# Fitting a minibinder to a Neisseria Mor domain protein

How can a small protein grip a surface that offers few large side chains to hold? This site, on a Mor transcription activator domain-containing protein from Neisseria, is mostly helical and rich in alanine, mixed with leucine, valine and some polar and charged residues. A binder has to match that shape while paying for any polar group it removes from water.

Target sequence: MTAIEEQDFEAVRHLLPESVLALMTVIGLSETVELVKNLGGTTYPLRQGRTKGSESRLAYLEEIIGGAAGEKMVAALAPCDLFIPKCDQALLELRDRHIRRRFDVQTGKGVPAYEAVNDLALAHKLTDRHIWRILKKPDNAGEQGGLF

Starting binder, 76 residues: QHYVPFVPMMALFAAVMDLDDLRRIREVVLADPDARDEAAEIYLKYKDEDLSDEKVAEKIREEAMKVIEKAEAKAQ

Folding the sequences together gives this model.
Amino acid sequence: MTAIEEQDFEAVRHLLPESVLALMTVIGLSETVELVKNLGGTTYPLRQGRTKGSESRLAYLEEIIGGAAGEKMVAALAPCDLFIPKCDQALLELRDRHIRRRFDVQTGKGVPAYEAVNDLALAHKLTDRHIWRILKKPDNAGEQGGLF
Amino acid sequence: QHYVPFVPMMALFAAVMDLDDLRRIREVVLADPDARDEAAEIYLKYKDEDLSDEKVAEKIREEAMKVIEKAEAKAQ
């Protein structure tokens, strides 16, 4: 599970569909990001868990988002076929922010920049060139920098 | 009105209600078109309010319980 800071969420809020923002109210930020990462682009048959089939599906959901969040989703929304948007743009921005933050931590500890870039490229399955491109961009400008 | 999306509406109630009452309002909303319309009106009234404000949360709970009790009484 990727650690997500509150400021990262505010930076990507404008990239998220209204339905995803509503899910965050039901289950929380980290849980919704995991839901989108694992099930984005699918329609999930959310059921009450009374049959073997629905029980297995609920166990899978709870593996992704946790038991308390799964119980709350069922209590609020079941039964339904829940469409979970892909949210690719938001997920990529979160990835890029994590990469920039990790680079700053590593180089702040004295790791050479080339080594930190190589480690990040391996971890995220990107090229070194792609990591450098991410590092040269500021965090997403759609948030206006947040200095007011 | 009756075209309030289901997920945002239920997310409002999930923010302020305990699980037992949340299950009750979900059930009446799914079963009773009048309850669905009344729940949608609650959503429209409070969707832009600060739900961490306990006065707002209590008003939502109070109105939701009226919807629940009315619909449950009809179903007997």
């Amino acid at each position: 599970m990727t650690a997500i800071e509150e400021q990262d969420f505010e930076a990507v809020r404008h990239l998220l569909p209204e339905s995803v923002l509503a899910l965050m109210t039901v289950i929380g930020l980290s849980e919704t990001v995991e839901l989108v990462k694992n099930l984005g682009g699918t329609t999930y048959p959310l059921r009450q868990g009374r049959t073997k089939g629905s029980e297995s599906r609920l166990a899978y959901l709870e593996e992704i988002i946790g038991g308390a969040a799964g119980e709350k989703m069922v209590a609020a929304l079941a039964p339904c076929d829940l469409f979970i948007p892909k949210c690719d743009q938001a997920l990529l921005e979160l990835r890029d922010r994590h990469i920039r933050r990790r680079f700053d931590v590593q180089t702040g500890k004295g790791v050479p920049a080339y080594e930190a870039v190589n480690d990040l490229a391996l971890a995220h399955k990107l090229t070194d060139r792609h990591i450098w491109r991410i590092l040269k961009k500021p965090d997403n400008a759609g948030e206006q920098g947040g200095l007011f | 009105q009756h075209y309030v999306p289901f997920v945002p509406m239920m997310a409002l109630f999930a923010a302020v209600m305990d699980l037992d009452d949340l299950r009750r309002i979900r059930e009446v909303v799914l079963a009773d078109p009048d309850a669905r319309d009344e729940a949608a009106e609650i959503y429209l009234k409070y969707k832009d309010e600060d739900l961490s404000d306990e006065k707002v949360a209590e008003k939502i709970r109070e109105e939701a319980m009226k919807v629940i009790e009315k619909a449950e009484a009809k179903a007997q």

All structures and changes in binding described here are computed predictions, and none is measured. Each trial makes one or two substitutions in the incumbent, the best binder so far, and is compared with it.

## Trial 1: A15M

What happens when methionine replaces Ala15 in the binder's first helix?

Result: Predicted affinity decreases sharply. The alanine only grazes target Thr25, and the methionine variant cannot be placed reliably on the target. There may be too little room for a long side chain.

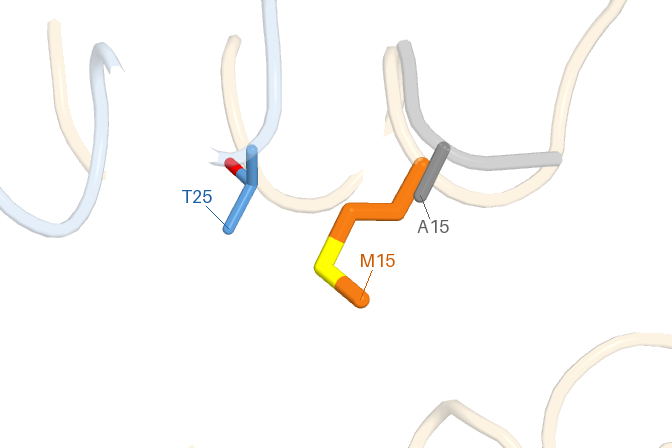
A15M beside target Thr25, with the old side chain gray, the new one orange and the target blue. The close-ups each come from a single predicted structure, whose polar contacts are dashed; the text goes by what most predictions agree on, which may be fewer bonds.

## Trial 2: L19E/R23H

What if Leu19 and Arg23, in the binder's second helix, become glutamate and histidine?

Result: The pair is computed to be strongly unfavorable. In the incumbent, Leu19 lies against target Glu71 and Lys72, while Arg23 forms a salt bridge with that glutamate. The variant has no dependable bound arrangement. Charge repulsion is plausible, though neither substitution is isolated.

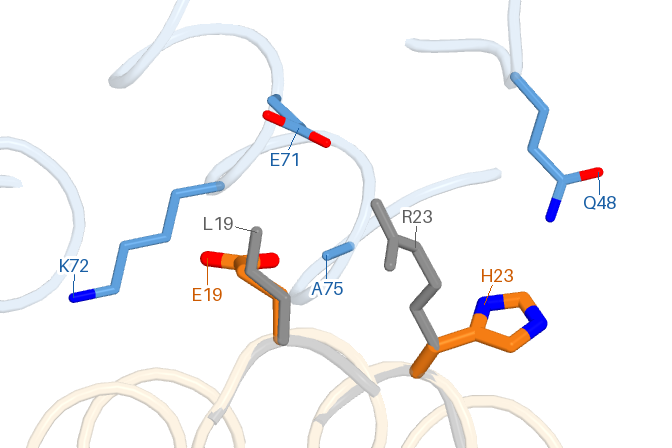
L19E/R23H overlaid on the earlier pose, with target Gln48, Glu71, Lys72 and Ala75.

## Trial 3: E27D

Does shortening the binder's second-helix Glu27 to aspartate matter?

Result: Predicted affinity increases, and E27D is carried forward. Neither side chain keeps a contact with the target, so the contacts do not explain the gain.

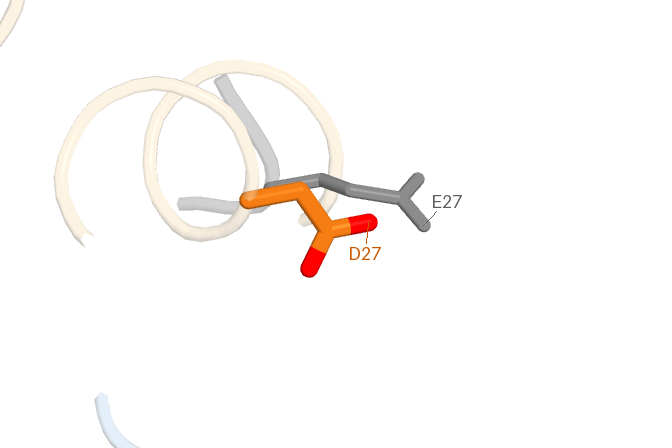
E27D, with no target residue near enough to draw.

## Trial 4: L22A

What follows from trimming binder Leu22 to alanine?

Result: The modelled interaction gets much weaker. From the second helix, the leucine covers target Ala75 and Ala76, and without it no convincing complex emerges. Alanine probably cannot reach such short partners.

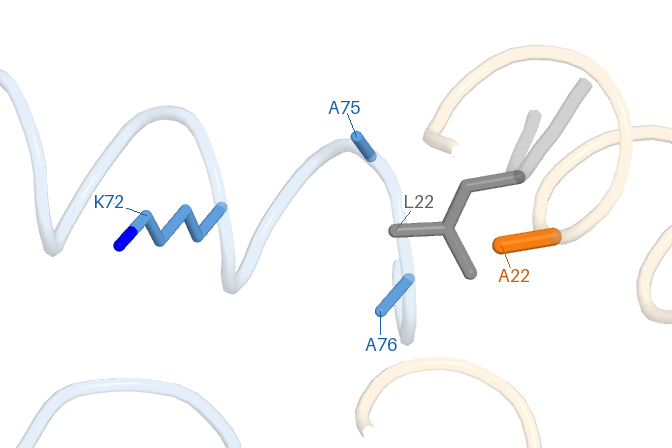
L22A with target Lys72, Ala75 and Ala76.

## Trial 5: L19A

How does alanine fare in place of binder Leu19?

Result: This variant is predicted to bind far more weakly. Its placement becomes uncertain once the leucine against target Glu71 and Lys72 is gone. Those charged residues have nonpolar stems, which a methyl group likely covers poorly.

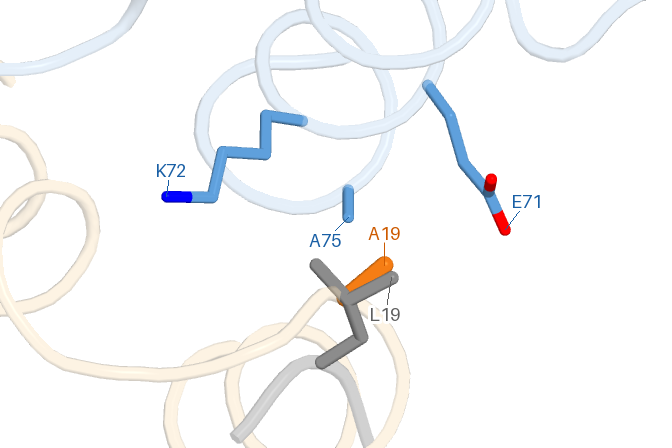
L19A with target Glu71, Lys72 and Ala75.

## Trial 6: L19I

And if binder Leu19 becomes its isomer, isoleucine?

Result: Predicted affinity is about the same, and the incumbent keeps leucine. Isoleucine still meets target Glu71 but trades Lys72 for Ala75, suggesting that aliphatic bulk matters more here than the exact branching.

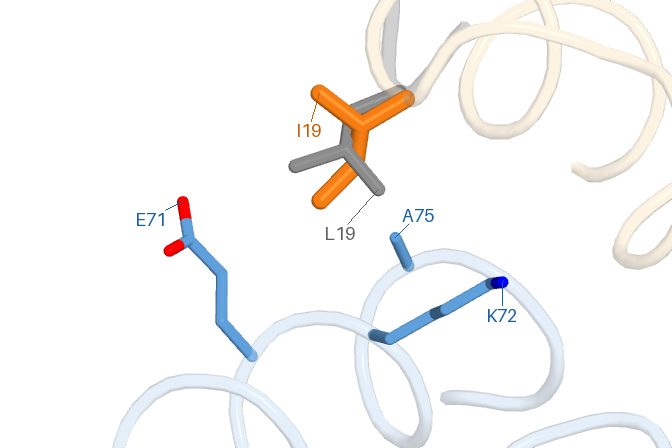
L19I beside target Glu71, Lys72 and Ala75.

## Trial 7: A15L

What does leucine do in place of binder Ala15?

Result: The substitution is computed to be unfavorable. Leucine rests against target Thr25, which alanine hardly reaches, yet the added contact brings no benefit. As with methionine, the bulk may hinder the seating of the helix.

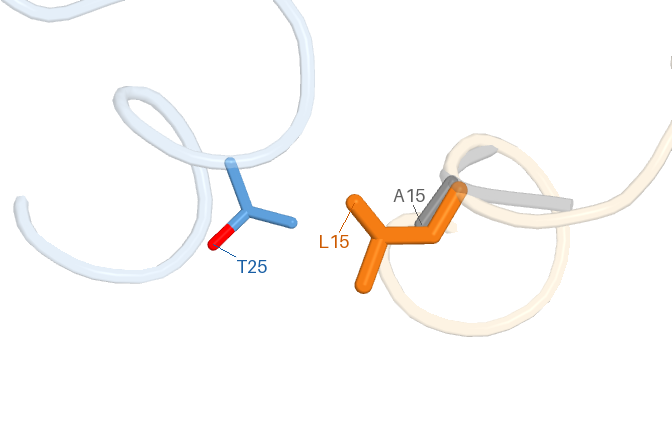
A15L next to target Thr25.

## Trial 8: P8D/A14E

What if the binder's first helix takes acidic residues at Pro8 and Ala14?

Result: Predicted affinity decreases greatly. The proline touches target Ala22, while the alanine meets target Val26 and makes a backbone hydrogen bond to target Lys72. The variant finds no reliable position. Burying carboxylates near nonpolar residues could be costly, but either substitution may be responsible.

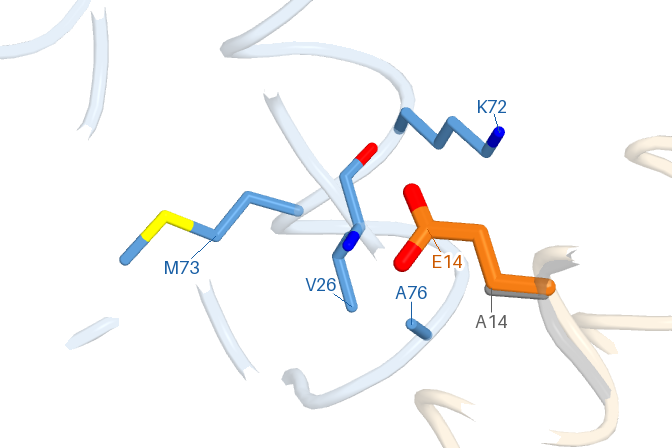
A14E overlaid on the earlier pose, with target Val26, Lys72, Met73 and Ala76.

## Trial 9: A14R

How does arginine alone fare at binder Ala14?

Result: It is computed to be highly unfavorable. Alanine's fit against target Val26 and Lys72 gives way to an ill-defined complex. Together with the glutamate variant, this suggests a spot too confined for long, charged side chains.

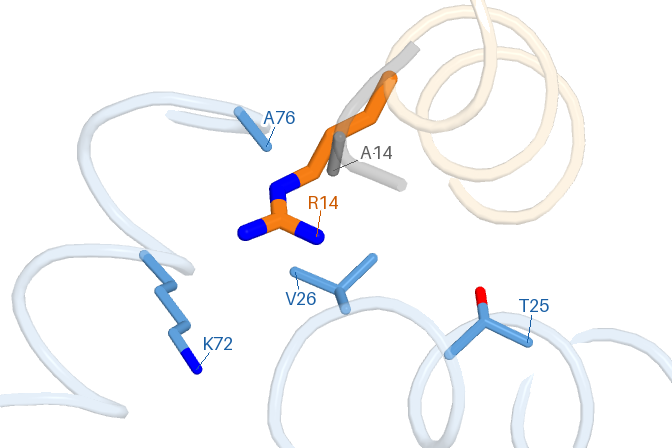
A14R among target Thr25, Val26, Lys72 and Ala76.

## Trial 10: L22W/L30W

What comes of tryptophans at Leu22 and Leu30 in the binder's second helix?

Result: The design is predicted to bind much more weakly. Binder Leu22 sits on target Ala75 and Ala76, whereas binder Leu30 just brushes target Ala78 and Pro79. With both replaced, the binding geometry is unresolved. The large rings may hold the helix away, though their separate effects are unknown.

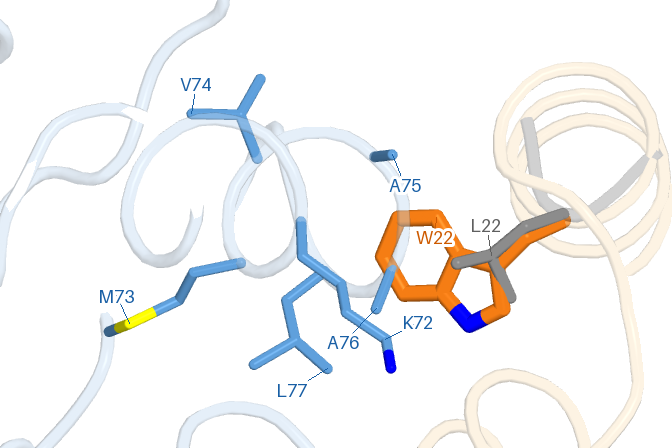
L22W overlaid on the earlier pose, with target Lys72 through Leu77.

## Trial 11: F6D/P8K

What if the binder's first-helix Phe6 and Pro8 become aspartate and lysine?

Result: The modelled interaction gets weaker. Aspartate loses the phenylalanine's contact with target Leu77. Lysine exchanges the proline's contact with target Ala22 for a salt bridge to target Glu18. The new ion pair may not repay the lost nonpolar packing.

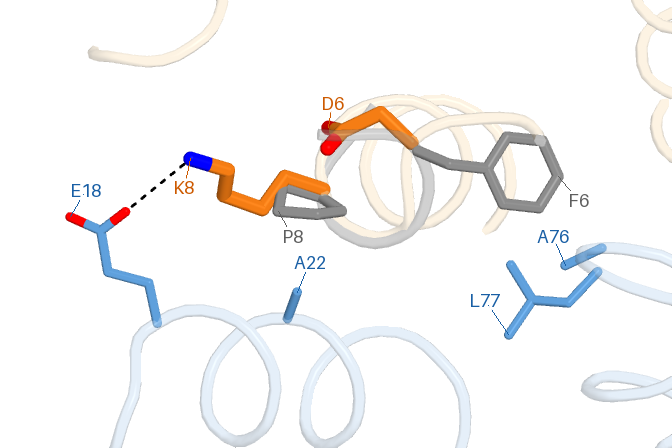
F6D/P8K with target Glu18, Ala22, Ala76 and Leu77.

## Trial 12: A11P/L19Y

How does the binder respond to proline at Ala11 and tyrosine at Leu19?

Result: Predicted affinity decreases steeply. The first-helix alanine nestles against target Ala22 and Thr25, and the leucine against target Glu71 and Lys72, but the variant has no trustworthy placement. Proline lacks a backbone amide hydrogen and may distort the helix, or tyrosine may crowd its neighbors.

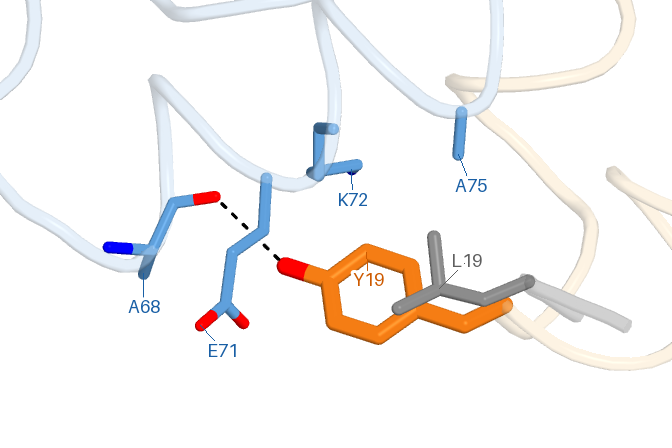
L19Y with target Ala68, Glu71, Lys72 and Ala75.

## Trial 13: Q1S/P8Y

What happens with serine at binder Gln1 and tyrosine at binder Pro8?

Result: The pair is computed to be favorable, and both enter the incumbent. Where proline touches target Ala22, tyrosine lies against target Glu18 and Ser19. Binder position 1, in a terminal loop, makes no lasting target contact either way. The ring's broad surface is a plausible cause, but no variant isolates it.

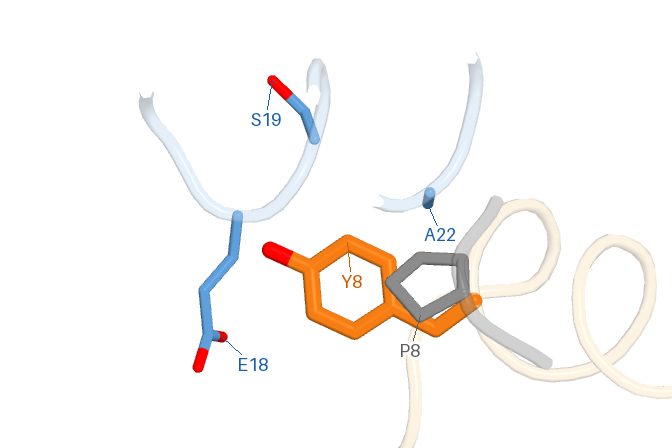
P8Y with target Glu18, Ser19 and Ala22.

## Trial 14: V7L

What does lengthening Val7 to leucine do in the binder's first helix?

Result: The design is predicted to bind more tightly and becomes the incumbent. Valine reaches only target Leu77, while leucine also meets target Ser19, Ala22 and Leu23. Binder Tyr8 gains contact with target Ala22 as well. The extra reach seems to bridge the site's helices.

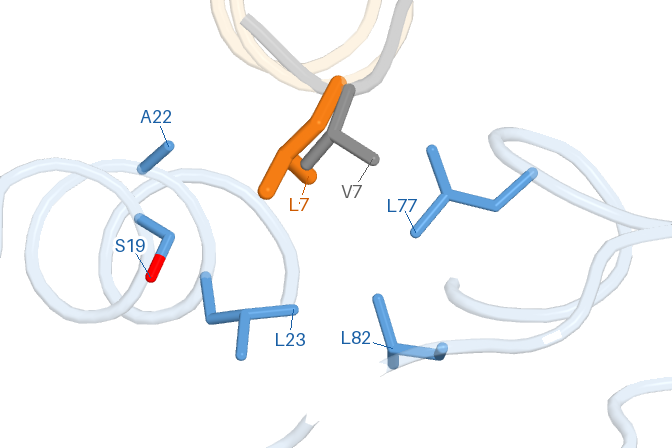
V7L among target Ser19, Ala22, Leu23, Leu77 and Leu82.

## Trial 15: D27N

Does swapping binder Asp27 for neutral asparagine matter?

Result: The modelled interaction is essentially unchanged, so aspartate stays. Neither residue steadily touches the target, and the charge here appears to matter little.

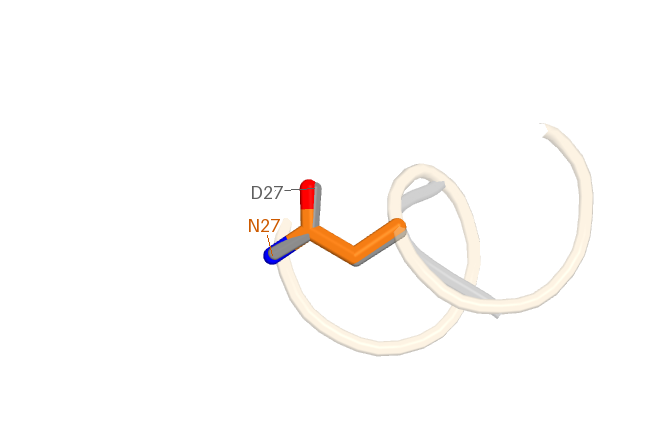
D27N, with no target residue close enough to show.

## Trial 16: F6W/R23V

What if binder Phe6 becomes tryptophan and binder Arg23 becomes valine?

Result: Predicted affinity holds about level, and neither substitution is kept. Tryptophan retains contact with target Leu77, hydrogen bonds to its backbone and reaches target Cys80. Valine still touches target Ala75 but loses the salt bridge to target Glu71. Binder Leu19 gains contact with target Ala75, while binder Arg26 stops packing against target Ala75 and Ala76. Gains and losses may cancel.

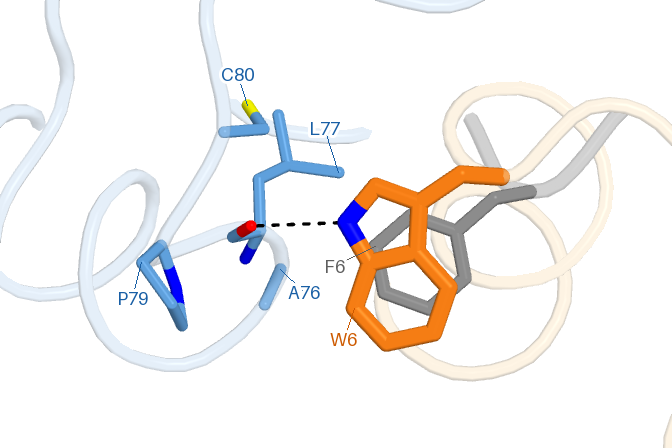
F6W with target Ala76, Leu77, Pro79 and Cys80.

## Trial 17: L22M/R26Y

How do methionine at Leu22 and tyrosine at Arg26 suit the binder's second helix?

Result: The modelled interaction gets far weaker. In the incumbent, both residues cover target Ala75 and Ala76, and the arginine hydrogen bonds to the backbone of target Val74, Ala75 and Ala78. The variant yields no credible complex. Tyrosine probably cannot reproduce those bonds, although methionine may also contribute.

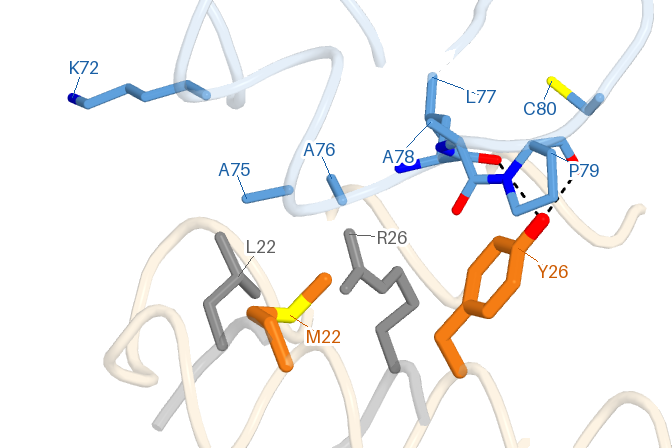
L22M/R26Y with target Lys72 and Ala75 through Cys80.

## Which design ranks highest?

The best design carries Q1S/V7L/P8Y/E27D. It is predicted to bind far more tightly than the start, and its interface is modelled with confidence.

Final sequence: SHYVPFLYMMALFAAVMDLDDLRRIRDVVLADPDARDEAAEIYLKYKDEDLSDEKVAEKIREEAMKVIEKAEAKAQ

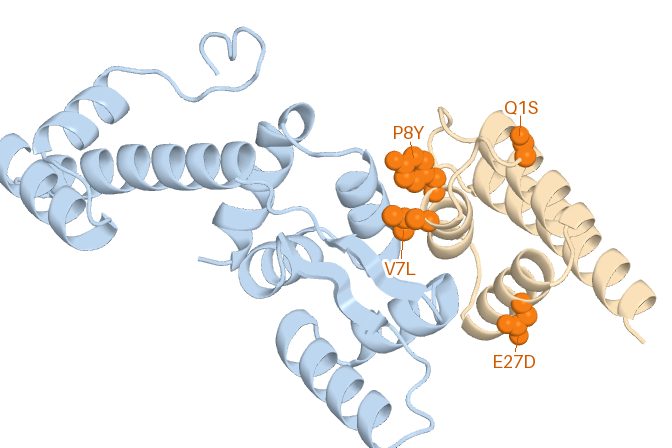
The final complex, with the target pale blue, the binder pale orange and side chains that differ from the start as orange spheres.

## What does this target want from a binder?

On the binder's first helix, the predictions favor nonpolar packing: Phe6 and Met10 on target Leu77, and Leu7 reaching from there to target Ala22 and Leu23. Binder Tyr8 extends that surface, though it is tested only alongside Q1S. Alanine is favored over the larger residues tried at binder positions 14 and 15, and binder Ala11 also sits against the target.

On the second helix, they favor leucine or isoleucine at position 19 and leucine at 22, over target Glu71 to Ala76. Binder Arg26 supplies hydrogen bonds to the target backbone, and binder Arg23 a salt bridge to target Glu71. Neither is changed alone, and the bridge can go without net predicted cost when F6W accompanies R23V. At binder position 27, aspartate is preferred to glutamate and asparagine does about as well, for reasons the contacts do not show.

The predictions argue against trimming binder Leu19 or Leu22 to alanine and against adding bulk at positions 14 and 15. Paired substitutions also caution, less directly, against acidic residues at nonpolar contacts, proline at position 11, and aromatic rings along the second helix's binding face.